# A nanobody against a fungal UBC core domain

The target is a UBC core domain-containing protein from Mycosphaerellaceae.

Target sequence: MAQQRLTKELHDIESNPPKGISAAVMDEDVFEWLAKIEGAPGGQNYDLSLHMPKDYPSSPPKIGLVTKVKHSKVDANGAIDLEVLTKEGWRQSGTVRDVLEEIRDMLRG

Starting nanobody, numbered sequentially rather than by an antibody scheme: EVQLVESGGGVVQPGGSLRLSCVASRITISGKSMAWYRQTPGNQRDWLATIFGNGNEMYADSVKGRFTVSRDNAKNTVYLQMNSLRPEDTALYYCRDVRYNYWGQGTLVTVSS

All structures and mutation effects here come from computational prediction, and none has been measured.

## Contacts with the helix and strands

The N54R/R99G mutant is predicted to bind the target far worse than the starting design, which is the first template. In the template, binder Asn54 in CDR2 hydrogen-bonds to target Ser22, and Arg99 in CDR3 forms a salt bridge with Glu14 on a target helix. The mutant cannot be placed reliably, so neither mutation can be singled out, and both are dropped.

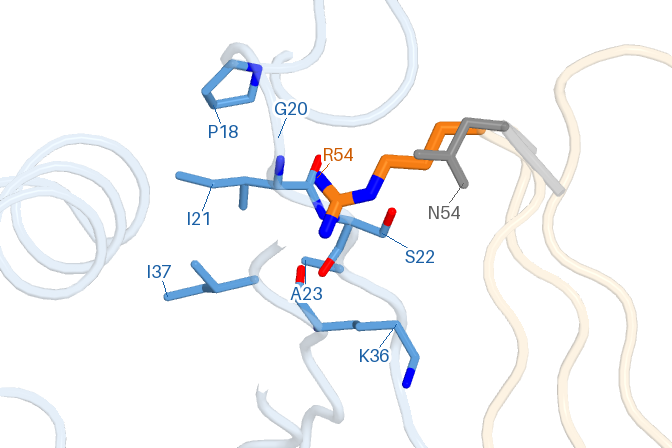
N54R, overlaid on the template's pose near target Ser22, Ala23 and Lys36, with the old side chain gray, the new one orange and target residues blue. Dashes in these pictures mark polar contacts in a single prediction; the text counts only contacts that most of the models share.

The V98T/R99L mutations are predicted to enhance affinity greatly. Binder Leu99 gives up the Glu14 salt bridge and lies against target Leu10 and His11, while binder Ser33 gains a backbone hydrogen bond to Glu14. Thr98, like the valine before it, only grazes target Ala24 and Val25. Nonpolar contact with the helix may be worth more than an exposed charge pair, although the mutations are not tested apart. This mutant becomes the template.

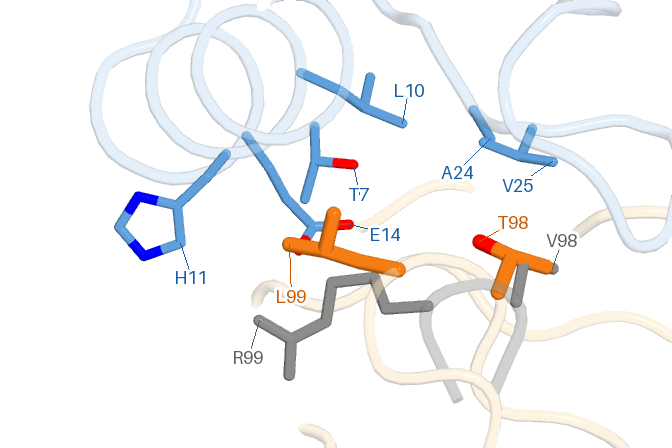
V98T/R99L beside target Leu10, His11, Glu14, Ala24 and Val25.

S33L/M58I/L99F is probably a much worse binder, by the prediction. In the template, Ser33 in CDR1 hydrogen-bonds to target Glu14, Met58 in CDR2 covers target Leu34, Ala35, Lys36 and Asp47, and Leu99 meets the helix. Leucine has no hydroxyl to offer Glu14, and the other mutations change the shape of nonpolar contacts. With no dependable pose the cause stays open, and the template stands.

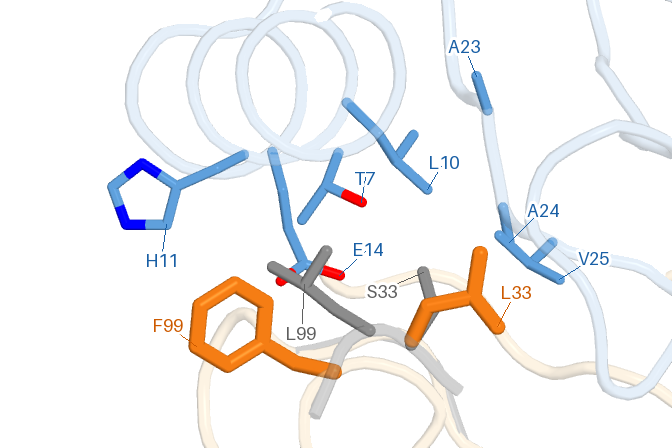
S33L and L99F, overlaid on the template's pose near target Leu10, His11, Glu14 and Ala24.

## The Asp27 loop and the strand face

The R96Y mutant is expected to bind about as well as the template. Like arginine, the tyrosine in CDR3 hydrogen-bonds to the backbone of target Asp27, and it also rests against Asp27 and Glu28. Binder Tyr37 gains hydrogen bonding to Asp27 and Thr98 settles against Ala24, but Ser33 loses a hydrogen bond to Glu14. This acidic loop apparently does not require a positive charge at position 96. The template keeps Arg96.

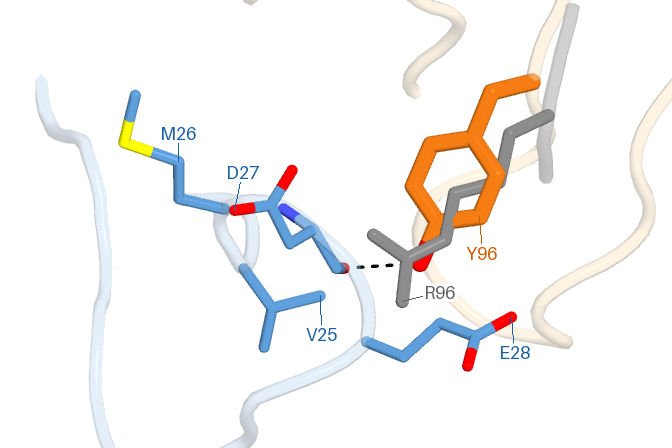
R96Y beside target Met26, Asp27 and Glu28.

The F52L mutation sharply reduces predicted affinity. Binder Phe52 in CDR2 lies across target Ser22, Ala23 and Ala24, whose small side chains leave a shallow surface suited to a flat ring. Leucine is hydrophobic too, but smaller and branched, and may cover this strand poorly. The mutant has no credible pose, and Phe52 stays.

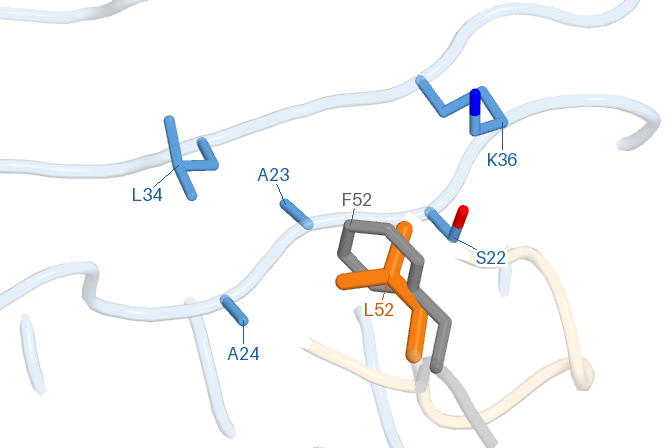
F52L beside target Ser22, Ala23, Ala24 and Leu34.

S33T is, in the model, probably a better binder. Binder Thr33 keeps the serine's backbone and side-chain hydrogen bonds to target Glu14 and adds contact with Ala24, plausibly through its extra methyl group. Leu99 now also touches Glu14, while binder Asn56 loses its hydrogen bond to Ser22. Adding a little nonpolar surface while preserving the polar group seems to suit this site, and Thr33 joins the template.

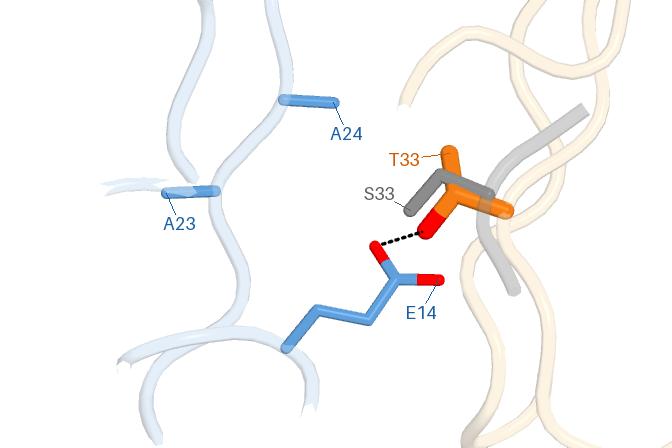
S33T beside target Glu14, Ala23 and Ala24.

The M58V mutant is predicted to be a far worse binder than the template. Binder Val58 touches the same target residues as methionine, Leu34, Lys36 and Asp47, so the contacts do not explain the loss. A long, flexible side chain may fit between them more closely than a short, branched one. Met58 is retained.

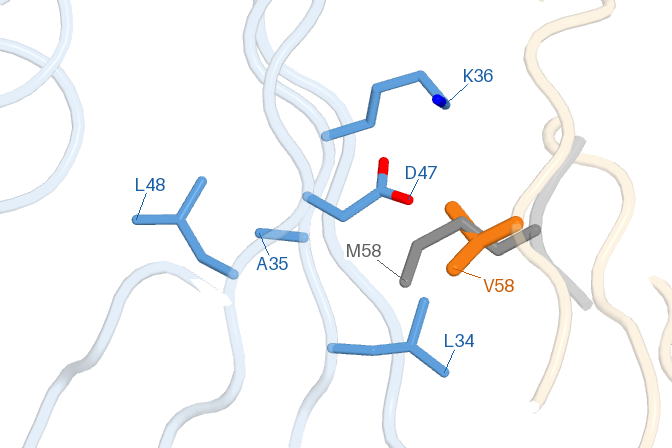
M58V beside target Leu34, Lys36 and Asp47.

The R96H mutation is computed to reduce affinity greatly. In this template, binder Arg96 hydrogen-bonds to the backbone of target Met26 and Asp27, whereas histidine holds no stable contact. Binder Tyr37 shifts its hydrogen bond from the Met26 backbone to that of Asp27, and Met58 picks up Ala35. Since tyrosine is tolerated, histidine's shorter reach is a likelier problem than the lost charge. Arg96 remains.

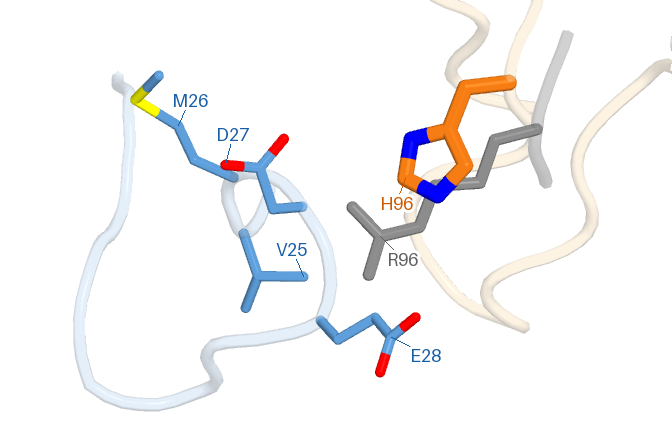
R96H beside target Val25, Met26, Asp27 and Glu28.

G31S/R96H is probably a much weaker binder, according to the model. Binder Gly31 in CDR1 only brushes target Glu14, and serine makes no lasting contact. His96 loses the loop backbone bonds and merely grazes Glu28, Tyr37 again shifts toward Asp27, and binder Asn101 meets Glu28. R96H alone gives a large loss, so this says little about Ser31 beyond its failure to compensate. Neither is kept.

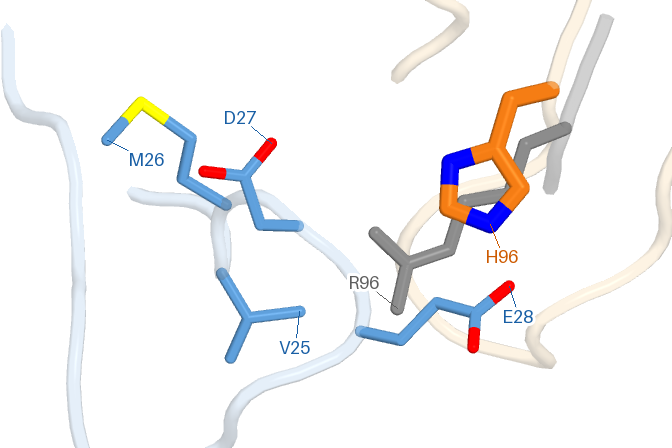
R96H in the G31S/R96H mutant, beside target Met26, Asp27 and Glu28.

## Around Glu14 and Lys36

The T33H/N56Q mutant is expected to bind far worse than the template. It replaces binder Thr33, which links target Glu14 and Ala24, and Asn56 in CDR2, which leans on Lys36 and hydrogen-bonds to Glu38. Both replacements are polar but larger, so crowding or misplaced hydrogen-bonding groups are possible causes. No reliable pose is available to separate them, and the template is unchanged.

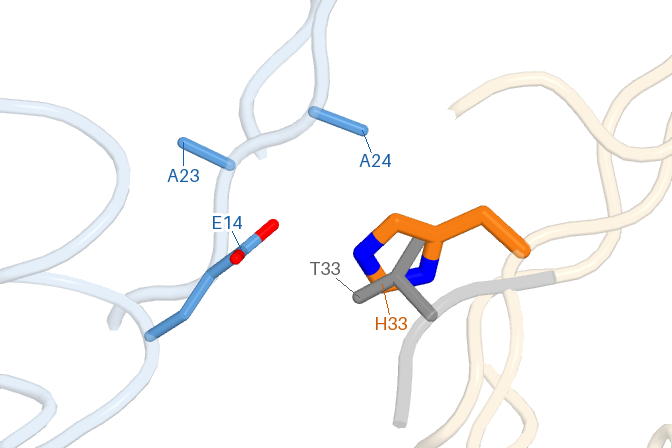
T33H beside target Glu14, Ala23 and Ala24.

The M58Y mutation causes a large drop in predicted affinity. Binder Met58 fits against target Leu34, Lys36 and Asp47, and with a rigid ring in its place the model finds no convincing complex. Together with the valine result, this suggests that the site selects for methionine's length and flexibility as well as its nonpolar surface. Met58 stays.

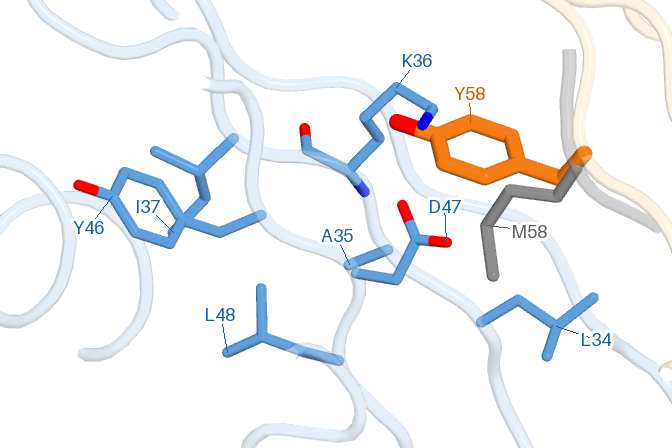
M58Y, overlaid on the template's pose near target Leu34, Lys36 and Asp47.

N56A/L99F is modelled as a probably much worse binder. Binder Ala56 still touches target Lys36 but cannot hydrogen-bond to Glu38. Phe99 keeps His11 and Glu14 but loses Leu10, and binder Tyr100 comes away from His11. The ring may fit the helix less well than leucine, though either mutation could be responsible. Both are discarded.

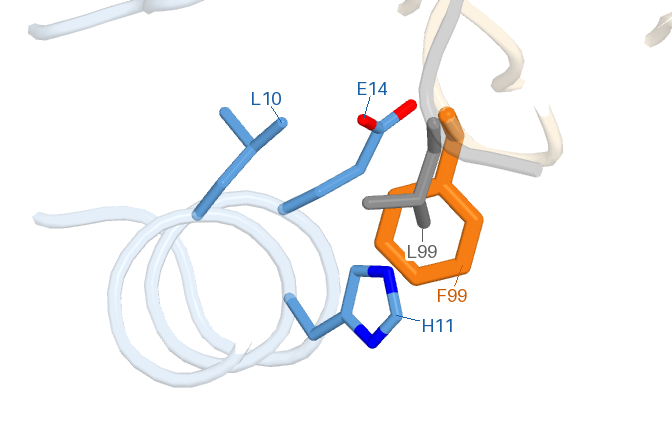
L99F beside target Leu10, His11 and Glu14.

The T33N/T50V/N56G mutant is predicted to be a better binder than the template. Binder Asn33 loses threonine's backbone bond to target Glu14, but keeps a side-chain bond to it, stays against Ala24 and adds a hydrogen bond to the Ala23 backbone. Val50 in CDR2 lightly touches Ala24 and Leu34, where threonine brushed only Leu34. Gly56 gives up the Glu38 bond and scarcely reaches Lys36, which now meets Phe52 instead of Met58.

An amide spanning helix and strand is a plausible source of the gain, but no mutant isolates it. The Glu38 bond from position 56 is evidently dispensable in this combination. All three mutations enter the template.

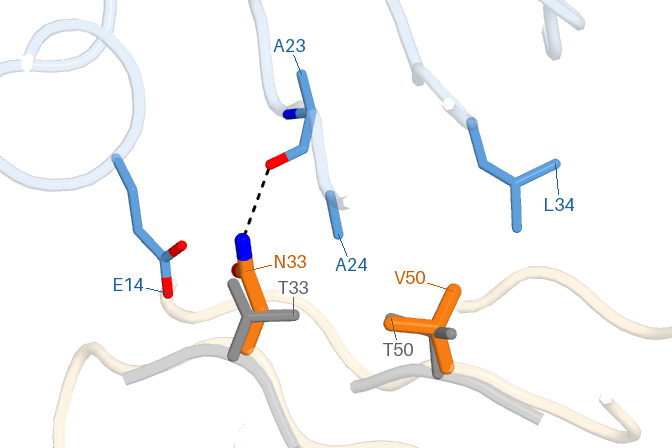
T33N and T50V beside target Glu14, Ala23, Ala24 and Leu34.

## The strand face and the edges of the site

The F52M mutation is predicted to weaken affinity severely. Binder Phe52 now spans target Ser22, Ala23, Ala24, Ala35 and Lys36. Methionine offers flexible nonpolar bulk but no flat face, which may be what this surface needs. The mutant's placement is uncertain, and the template keeps Phe52.

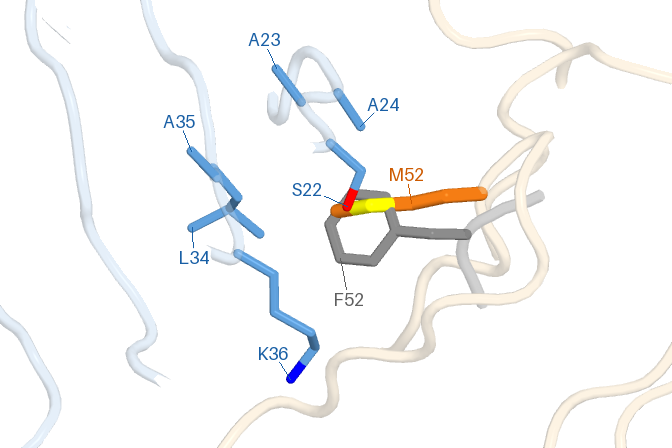
F52M beside target Ser22, Ala23, Ala24, Ala35 and Lys36.

F52W/Y100Q is, by computation, probably a far poorer binder. It enlarges the binder's ring over the Ser22 to Ala24 strand and removes the CDR3 ring that rests on target His11. No trustworthy pose results. Tryptophan may be too large for this site, but the accompanying mutation prevents a firm assignment. Neither is carried forward.

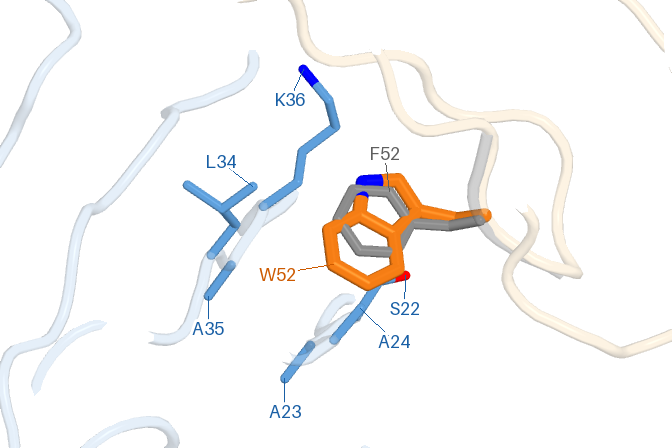
F52W, overlaid on the template's pose near target Ser22, Ala24, Leu34 and Lys36.

The Y100N mutant is expected to bind better than the template. Binder Tyr100 lies against target His11, while asparagine has no persistent contact with the target, so the contacts do not account for the gain. A smaller residue might let CDR3 settle more comfortably. Asn100 joins the template.

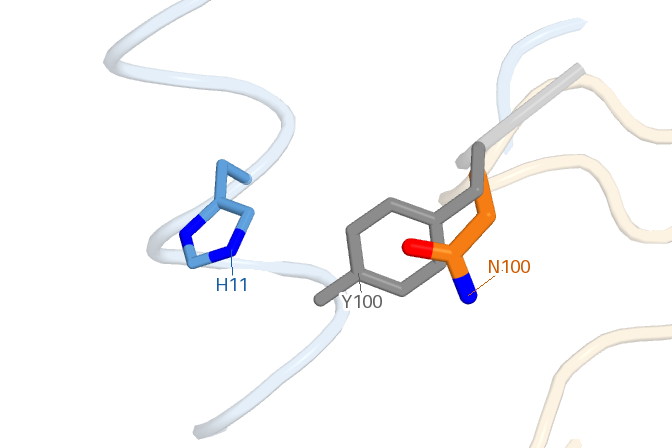
Y100N beside target His11.

The F52N mutation greatly lowers computed affinity. A small polar amide replaces the binder ring covering target Ser22, Ala23, Ala24 and Lys36, and the complex can no longer be modelled with confidence. As with leucine and methionine, loss of the broad aromatic face is the likely reason. Phe52 is retained.

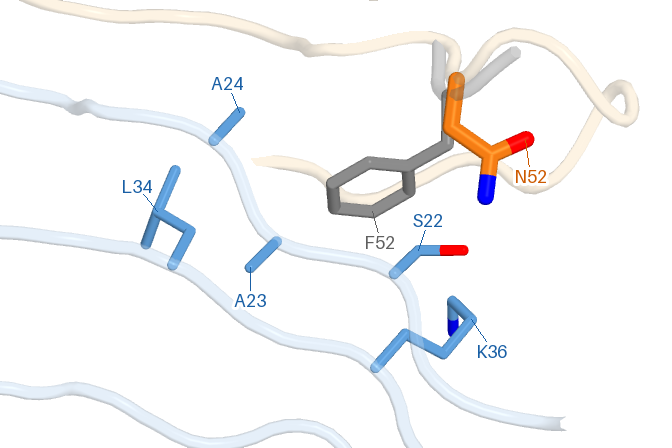
F52N, overlaid on the template's pose near target Ser22, Ala23, Ala24 and Lys36.

G56K is probably a much worse binder, the model indicates. Where binder Gly56 only skims target Lys36, lysine lies against both Lys36 and Glu38, with no salt bridge appearing. Across the interface, binder Thr98 loses its hydrogen bond to Glu14. Like charges side by side, or bulk that shifts the nanobody, could outweigh the added contact. Gly56 stays.

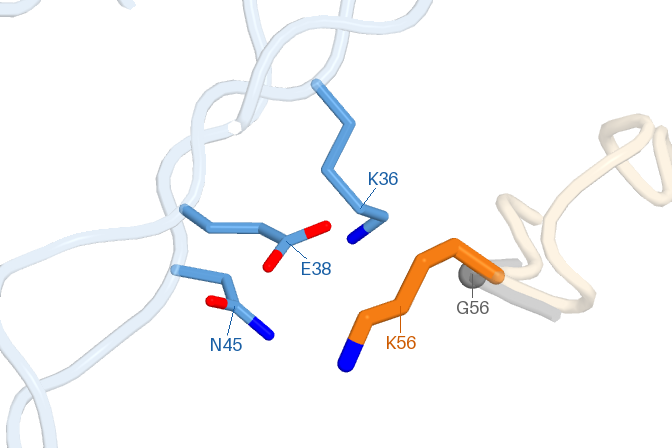
G56K beside target Lys36, Glu38 and Asn45.

## The whole interface

The best design carries S33N/T50V/N56G/V98T/R99L/Y100N. It has a confidently modelled interface and is predicted to bind far better than the starting nanobody.

Final sequence: EVQLVESGGGVVQPGGSLRLSCVASRITISGKNMAWYRQTPGNQRDWLAVIFGNGGEMYADSVKGRFTVSRDNAKNTVYLQMNSLRPEDTALYYCRDTLNNYWGQGTLVTVSS

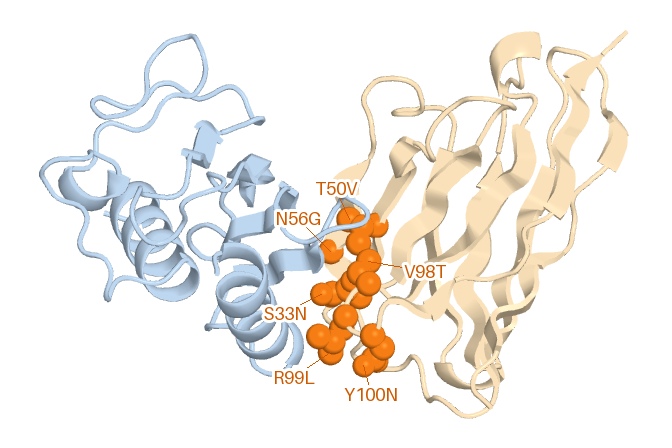
The final complex, with the target pale blue, the binder pale orange and side chains that differ from the start as orange spheres.

On the target's strands, the predictions favor phenylalanine at binder position 52, over Ser22 to Ala24, and methionine at 58, against Leu34 and Asp47. Every mutant that replaces either fares far worse. Around them, binder Asn54 hydrogen-bonds to Ser22 and Glu38, and the Glu57 backbone bonds to Lys36. Position 56 does well as glycine, and lysine there is best avoided.

At the helix, the predictions favor compact polar partners for target Glu14, here binder Asn33 and Thr98, with Leu99 against His11, Glu14 and Ser15. Mutants with leucine or histidine at 33, or phenylalanine at 99, all do badly, though always alongside other mutations. Position 100 does better as asparagine than as tyrosine.

At the target's loop, they favor a hydrogen-bond donor at binder position 96 long enough to reach the Asp27 backbone: arginine or tyrosine, but not histidine. The framework completes the site, with Tyr37 bonding to the Met26 backbone, Trp47 against Met26 and Leu34, and Arg45 and Trp103 meeting Glu28. These framework residues are untested, so preserving them is the cautious choice.